The target was Stage VI sporulation protein F from Paenibacillaceae.

Target sequence: MRYVEYGISPELVQAVKERLKDPGLREQVKAMLQGVTKEHLQHPAAIRQLIASVSYVIDIAIDEQQTASITQFVLDQKIDPNNMFHLIKLWGMFR

Starting nanobody, with each chain numbered sequentially: QVQLQESGGGLVQPGGSLRLSCAASGSISSILIMGWYRQTPGNQRELVATILSSGLEIYADSLKGRFTISRENAENTVYLQMNSLKPEDTAIYYCKYLIRDSSGENEIYWGQGTQVTVSS

Predicted starting complex, target first:
Amino acid sequence: MRYVEYGISPELVQAVKERLKDPGLREQVKAMLQGVTKEHLQHPAAIRQLIASVSYVIDIAIDEQQTASITQFVLDQKIDPNNMFHLIKLWGMFR
Amino acid sequence: QVQLQESGGGLVQPGGSLRLSCAASGSISSILIMGWYRQTPGNQRELVATILSSGLEIYADSLKGRFTISRENAENTVYLQMNSLKPEDTAIYYCKYLIRDSSGENEIYWGQGTQVTVSS
């Protein structure tokens, strides 16, 4: 599903991907996401807190408009936290 | 505009304790996350502990049980209680906040750092 249709900035997505090439930051993000379940990602407040936590760890401020867009994307796509962990590992393999 | 002021660092013997504090002042609408990082020479800053607005505390695995993060919301202050200190804990400790300012923008702020030295 195309995240751009939700108003999510491609520049933000690229910046996040670049930061997550750092294995130390990947470990910190994994620590912030420990215990997150698929049920957590069906609640807007829980999603917003996770966005803030990742933003904090990777040192990229994410404004309210982007937070709202990402939250709606996560809800609509029924994002599975296992898929998020898999993507984080793949970034380590490809760079 | 927001300023962070750290205090509580210093020289301590192994097995000793220190309490760090970091107060935020300025144009703050809300504080979303408060936390502590540390840095040794030649290394990247590493996460020590964070506390979320919900009160949830997250610690680096190796420090769990020895270090405790806490906050005082009325004073926009975060604390790090460090017990059973070891020479390996010698580092510059930085507080880090994620803050929504009075204009509604989210901003990340770092403190200037406070030195903790654990030496026999």

All structures and outcomes here were computed by a model, not measured in an assay.

The first candidate introduced I58L/L98I/R100E into the starting binder, the initial baseline. Binder I58 in CDR2 had rested against target M32, while in CDR3, L98 had contacted target A52 and R100 had formed a salt bridge with target E64. Per the model, the mutations probably lowered affinity sharply. No reliable pose emerged. Placing a negative charge opposite E64 was a plausible cause, although the three effects could not be separated.

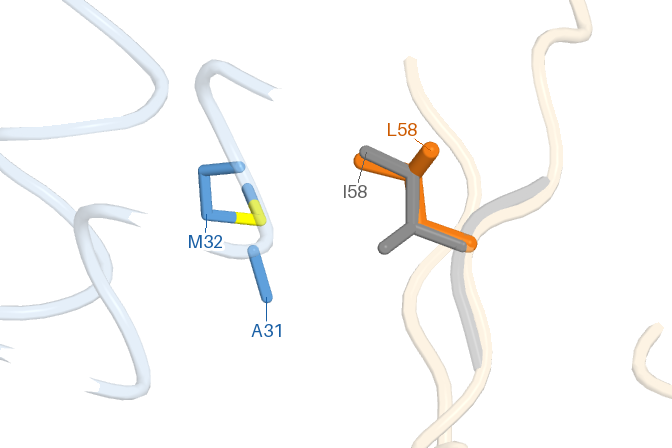
I58L is overlaid on the baseline pose near target A31 and M32, with the old side chain gray, the new one orange and target residues blue. These views use one predicted model apiece and draw its polar contacts as dashes; only those that persist from model to model count as bonds in the text.

The next candidate carried L98I alone, changing the leucine beside target A52. The prediction flagged a possible large loss of affinity, and the binder could not be placed with confidence. Isoleucine is as large as leucine but branches nearer the backbone, which suggested that shape mattered against this helix.

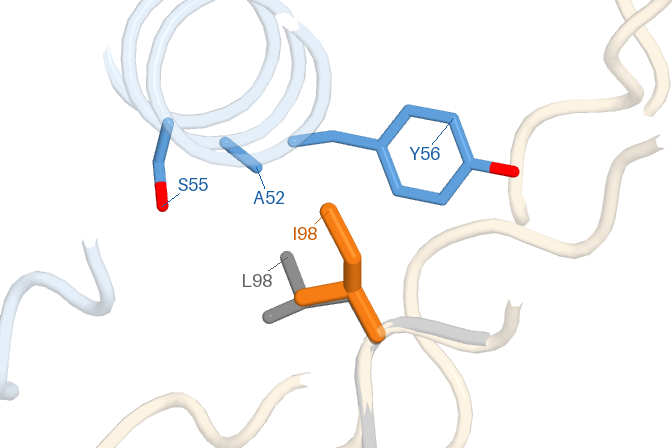
L98I is overlaid on the baseline pose beside target A52, S55 and Y56.

In I33W/M34V/Y97K, the CDR1 residue I33 had lain against target A52 and Y56, whereas binder M34 and Y97 had only grazed Y56. The computed outcome was a large loss of binding, with no dependable pose. Tryptophan may have crowded the helix, or the other mutations may have disturbed the nanobody's fold.

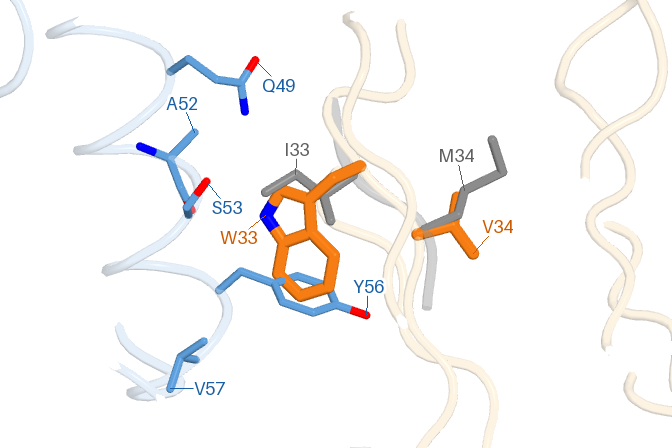
I33W and M34V are overlaid on the baseline pose near target A52, S53 and Y56.

R100F replaced the CDR3 arginine that paired with target E64. Its predicted affinity fell far below that of the baseline, and the binder's placement became uncertain. Phenylalanine cannot form a salt bridge, so the positive charge probably helped to hold this loop on the target.

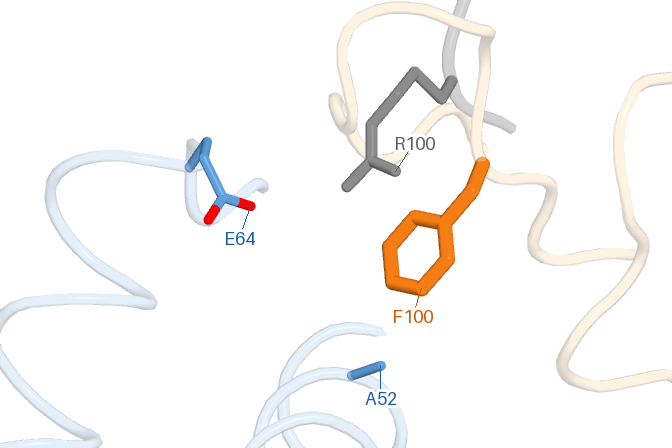
R100F is shown with target A52 and E64.

I33V/L98F/N106F altered two binder residues that contacted target A52, together with N106 in CDR3, which hydrogen-bonded to the backbone of target I62. With these mutations, binding was predicted to be much poorer. The model found no convincing complex. Extra bulk at binder position 98 or removal of the asparagine amide could each have contributed.

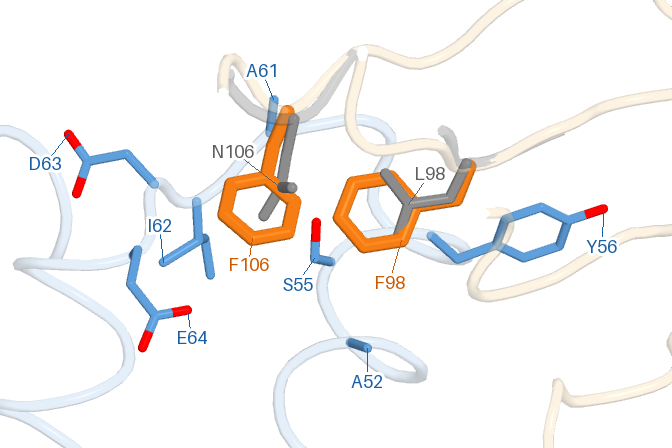
N106F and L98F are overlaid on the baseline pose near target A52, Y56, A61 and I62.

I33G removed the CDR1 side chain that lay against target A52 and Y56. According to the model, it probably raised affinity, and it became the baseline. G33 only brushed target Y56, but binder L32 now met target A52, binder L52 met target S53, and binder T50 hydrogen-bonded to Y56. Packing was lost between binder Y37 and target Y56, and between binder I58 and target M32. Removing the bulk apparently let the helix settle differently against CDR1 and CDR2.

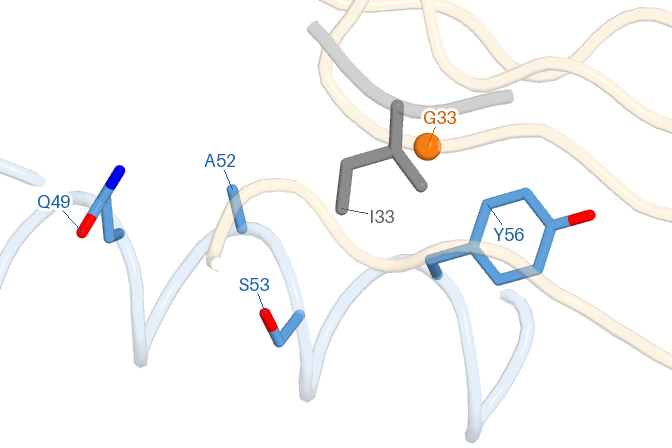
I33G is shown with target Q49, A52, S53 and Y56.

T50V changed the CDR2 threonine that both touched and hydrogen-bonded to target Y56. The prediction flagged a possible large gain in affinity, and the mutation joined I33G in the baseline. V50 still contacted Y56, and the binder's framework residue Y37 regained its contact with that tyrosine. Valine has a methyl where threonine has a hydroxyl, so a nonpolar surface here seemed worth more than the hydrogen bond.

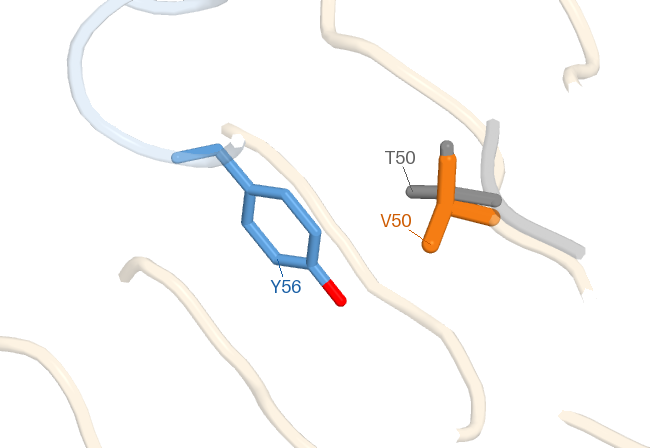
T50V is shown with target Y56.

G35P/S53L/L56T spanned CDR1 and CDR2. The backbone of binder G35 had hydrogen-bonded to target Y56, binder S53 had bonded to target Q49 and S53, and binder L56 had contacted target M32. The modelled outcome was a severe loss of binding, without a trustworthy pose. Proline, which lacks a backbone NH and restricts the chain, was a reasonable suspect but was not tested alone.

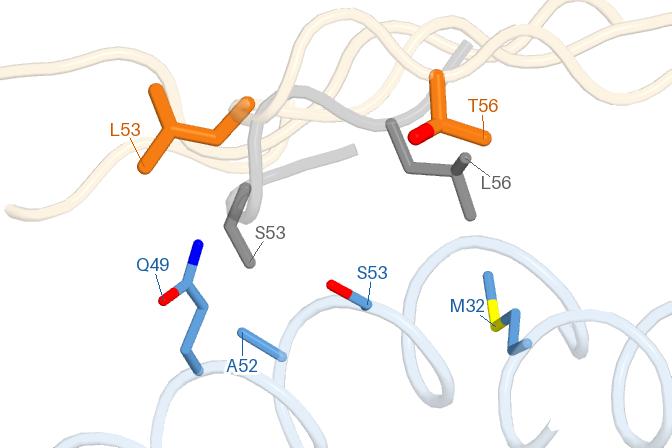
Binder mutations S53L and L56T are shown with target M32, Q49, A52 and S53.

L98K replaced the CDR3 leucine, which now contacted both target A52 and Y56. Its expected affinity trailed the baseline by a wide margin, and no pose was well supported. Burying a charge against these residues was probably costly. Together with L98I, this suggested a need for both leucine's shape and its nonpolar character.

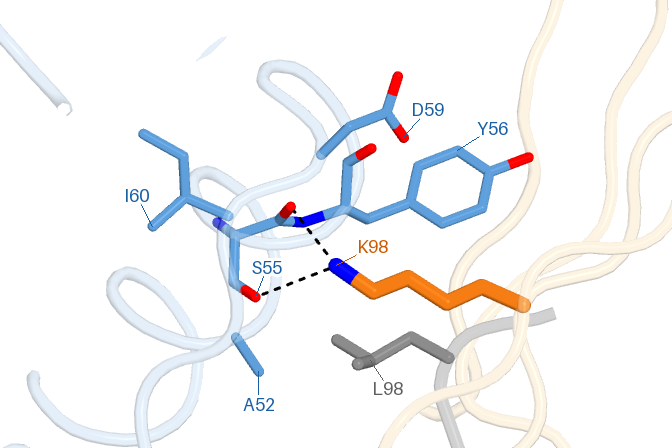
L98K is shown with target A52, S55, Y56, D59 and I60.

K96Y changed a CDR3 lysine that lay against target Y56, made backbone-mediated hydrogen bonds with it, and formed a salt bridge with target D59. With tyrosine there, binding was predicted to be far poorer. The binder adopted a different pose, in which Y96 only skimmed target T37 and H40. The lysine's interactions had probably anchored the original orientation.

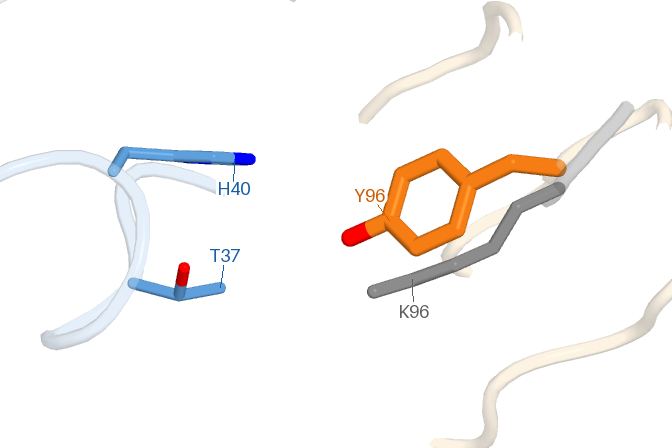
K96Y is shown near target T37 and H40, with the baseline binder overlaid on the candidate's pose.

V50T/L52F/R100W affected binder V50 beside target Y56, binder L52 against target M32, S53, Y56 and V57, and the arginine paired with target E64. Per the model, affinity probably dropped steeply. No reliable complex was obtained. Reversing the favorable T50V mutation and removing the arginine could each have accounted for this, leaving the effect of L52F unknown.

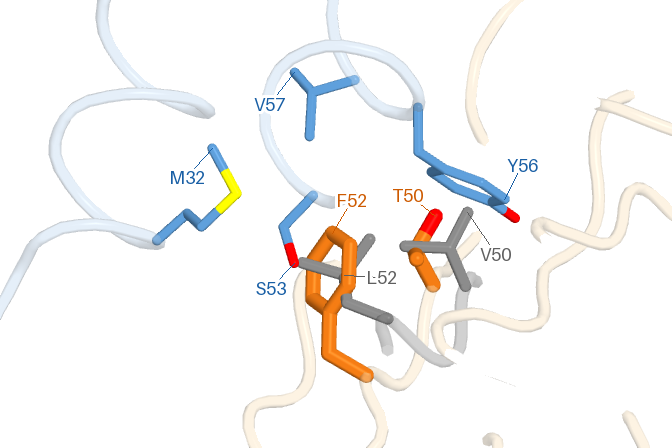
L52F and V50T are shown with target M32, S53, Y56 and V57.

N106G removed the CDR3 side chain that bonded to the backbone of target I62. The model flagged a possible major loss of affinity. G106 made only faint contact with target A61, while binder L52 lost its packing with target M32 and binder S53 its hydrogen bonds to target Q49. The asparagine probably fastened CDR3 to the target loop, and glycine may also have added flexibility.

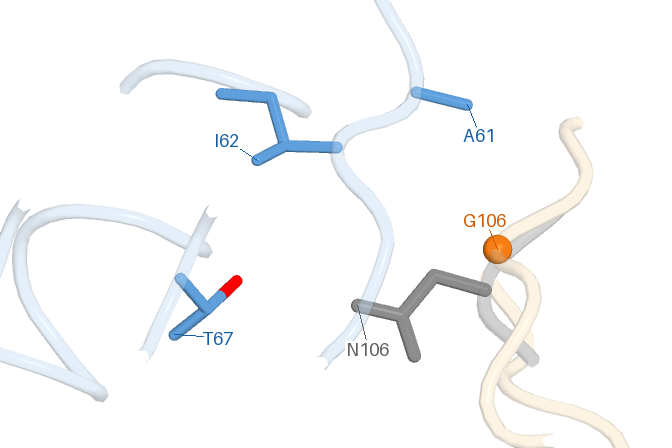
N106G is shown with target A61, I62 and T67.

In V50L/S54F/G104S, binder V50 had contacted target Y56, binder S54 had contacted target Q49, and binder G104 had scarcely reached target E64. The predicted outcome was a large loss of binding. L50 still met Y56, F54 only grazed target Q49 and S53, and S104 remained marginal. Binder S53 again lost its bonds to Q49. Larger CDR2 side chains may have fitted the helix poorly, but the contacts did not identify a cause.

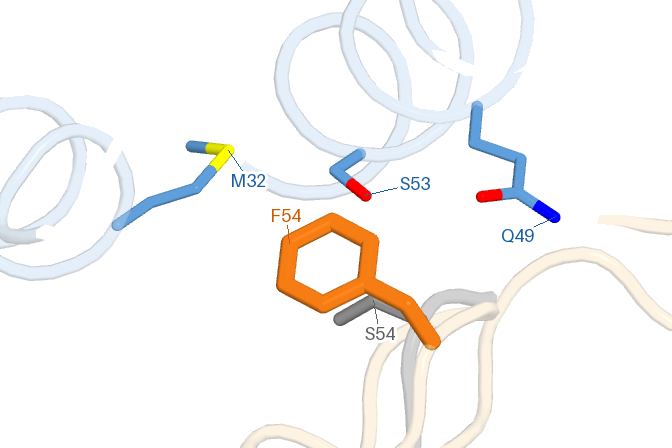
S54F is shown with target M32, Q49 and S53.

M34T/L52F/I58L changed binder L52, which lay against target M32, S53, Y56 and V57, along with binder M34 and I58, which lightly touched target Y56 and Q28, respectively. Its computed affinity exceeded that of the baseline, and all three mutations were carried forward. F52 packed against target M32, S53 and Y56, T34 remained peripheral, and L58 brushed target Q28, A31, M32 and V57. The aromatic ring may have suited this largely nonpolar patch, although no single mutation could be credited. Binder S53 lost its bonds to target Q49 here too, so they appeared dispensable.

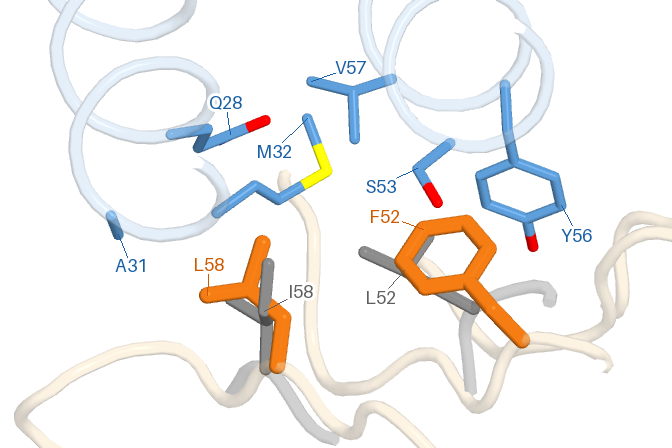
L52F and I58L are shown with target Q28, A31, M32, S53, Y56 and V57.

K96I replaced the lysine that engaged target Y56 and D59. With isoleucine there, binding was expected to be much weaker, and the model could not settle on a pose. As with K96Y, a hydrophobic surface apparently could not substitute for lysine's reach and charge.

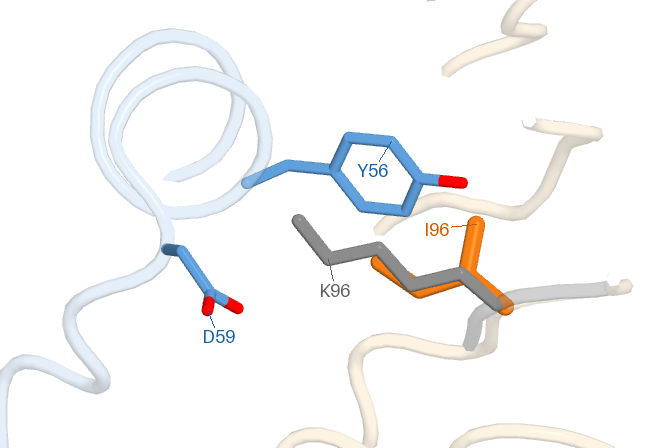
K96I is overlaid on the baseline pose beside target Y56 and D59.

L56D changed the CDR2 leucine resting on target M32. According to the model, it probably left affinity about the same, and the baseline was kept. D56 made no consistent contact with the target. The leucine's contact seemed to contribute little, perhaps because binder F52 also covered M32.

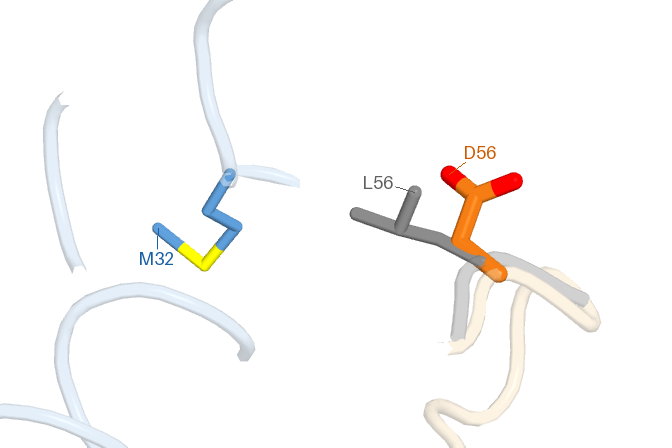
L56D is shown with target M32.

I108L altered the CDR3 isoleucine lying against target D59, I60 and A61. The prediction flagged it as possibly neutral for affinity, and it was not adopted. L108 kept all three contacts and added target Y56. Unlike binder position 98, this site seemed to accept either branching pattern.

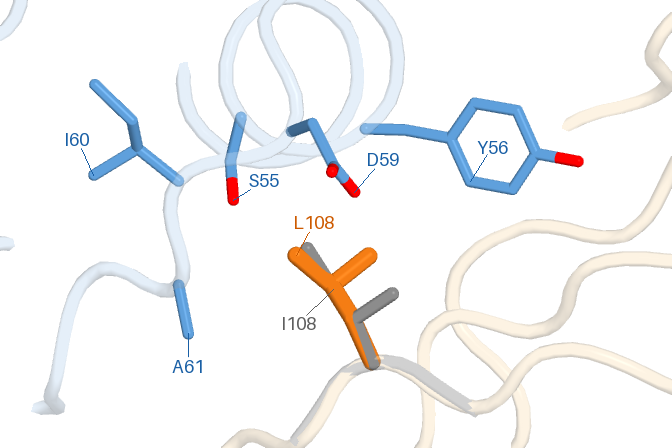
I108L is shown with target S55, Y56, D59, I60 and A61.

I108T replaced the same isoleucine on the target loop from D59 to A61. The computed outcome was a large loss of binding. T108 retained only a glancing contact with D59, which suggested that threonine was too small or too polar to cover the loop.

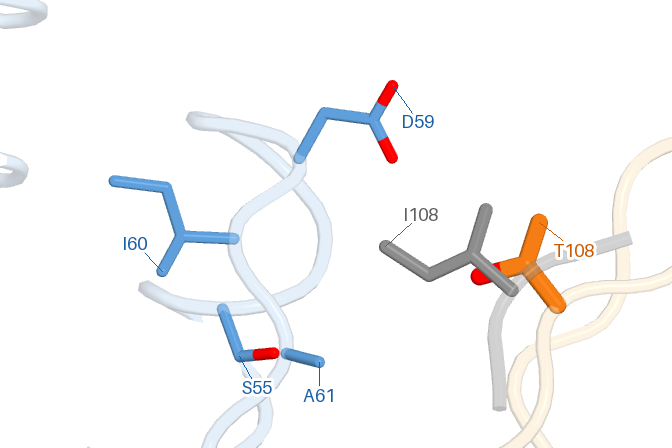
I108T is shown with target S55, D59, I60 and A61.

In V50Y/L58Y/Y97V, binder V50 had contacted target Y56, binder Y97 had grazed it, and binder L58 had brushed target Q28, A31, M32 and V57. The predicted affinity fell far short of the baseline. Y50 reached target M32 and Y56, while Y58 and V97 only skimmed target A31 and Y56, respectively. Binder L32 lost its packing with target A52, as did binder F52 with M32. The bulky Y50 may have displaced its neighbors, although its effect was not isolated.

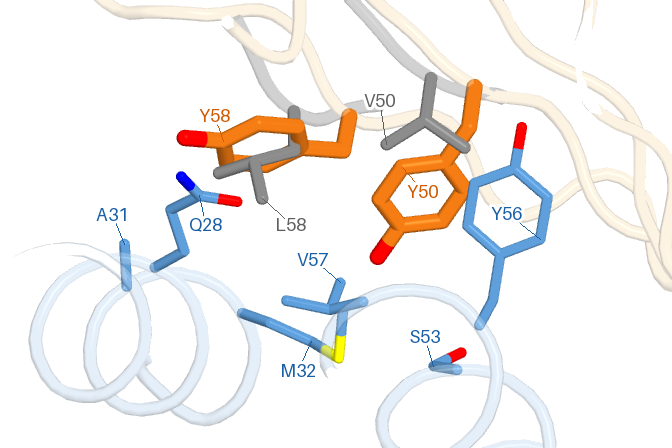
V50Y and L58Y are shown with target Q28, A31, M32, S53, Y56 and V57.

The best design overall carried I33G/M34T/T50V/L52F/I58L. It had a confidently modelled interface and was predicted to bind far better than the starting nanobody.

Final sequence: QVQLQESGGGLVQPGGSLRLSCAASGSISSILGTGWYRQTPGNQRELVAVIFSSGLELYADSLKGRFTISRENAENTVYLQMNSLKPEDTAIYYCKYLIRDSSGENEIYWGQGTQVTVSS

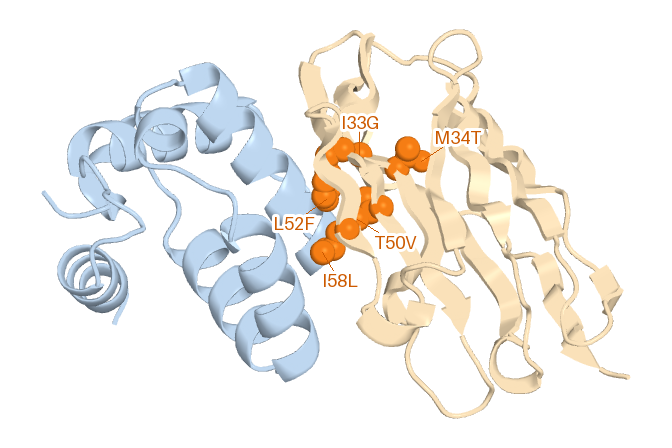
The final complex is shown with the target pale blue, the binder pale orange and the side chains that differ from the start as orange spheres.

The predictions favored a binder that surrounded target Y56 with the backbone of G35 and the side chains of Y37, V50, F52, K96 and L98. The clearest gains came from glycine at binder position 33 and a small nonpolar valine at 50, while F52 was favored only as part of a set with T34 and L58. In CDR3, they favored positive charges at 96 and 100 opposite target D59 and E64, leucine at 98, asparagine at 106 for the backbone of target I62, and isoleucine or leucine at 108. Binder position 56 tolerated aspartate. The changes to avoid were removing either positive charge or the asparagine, altering the shape or charge at 98, and placing a small polar residue at 108. Larger residues at 50 and proline at 35 also looked unfavorable, though only on the evidence of combined mutations.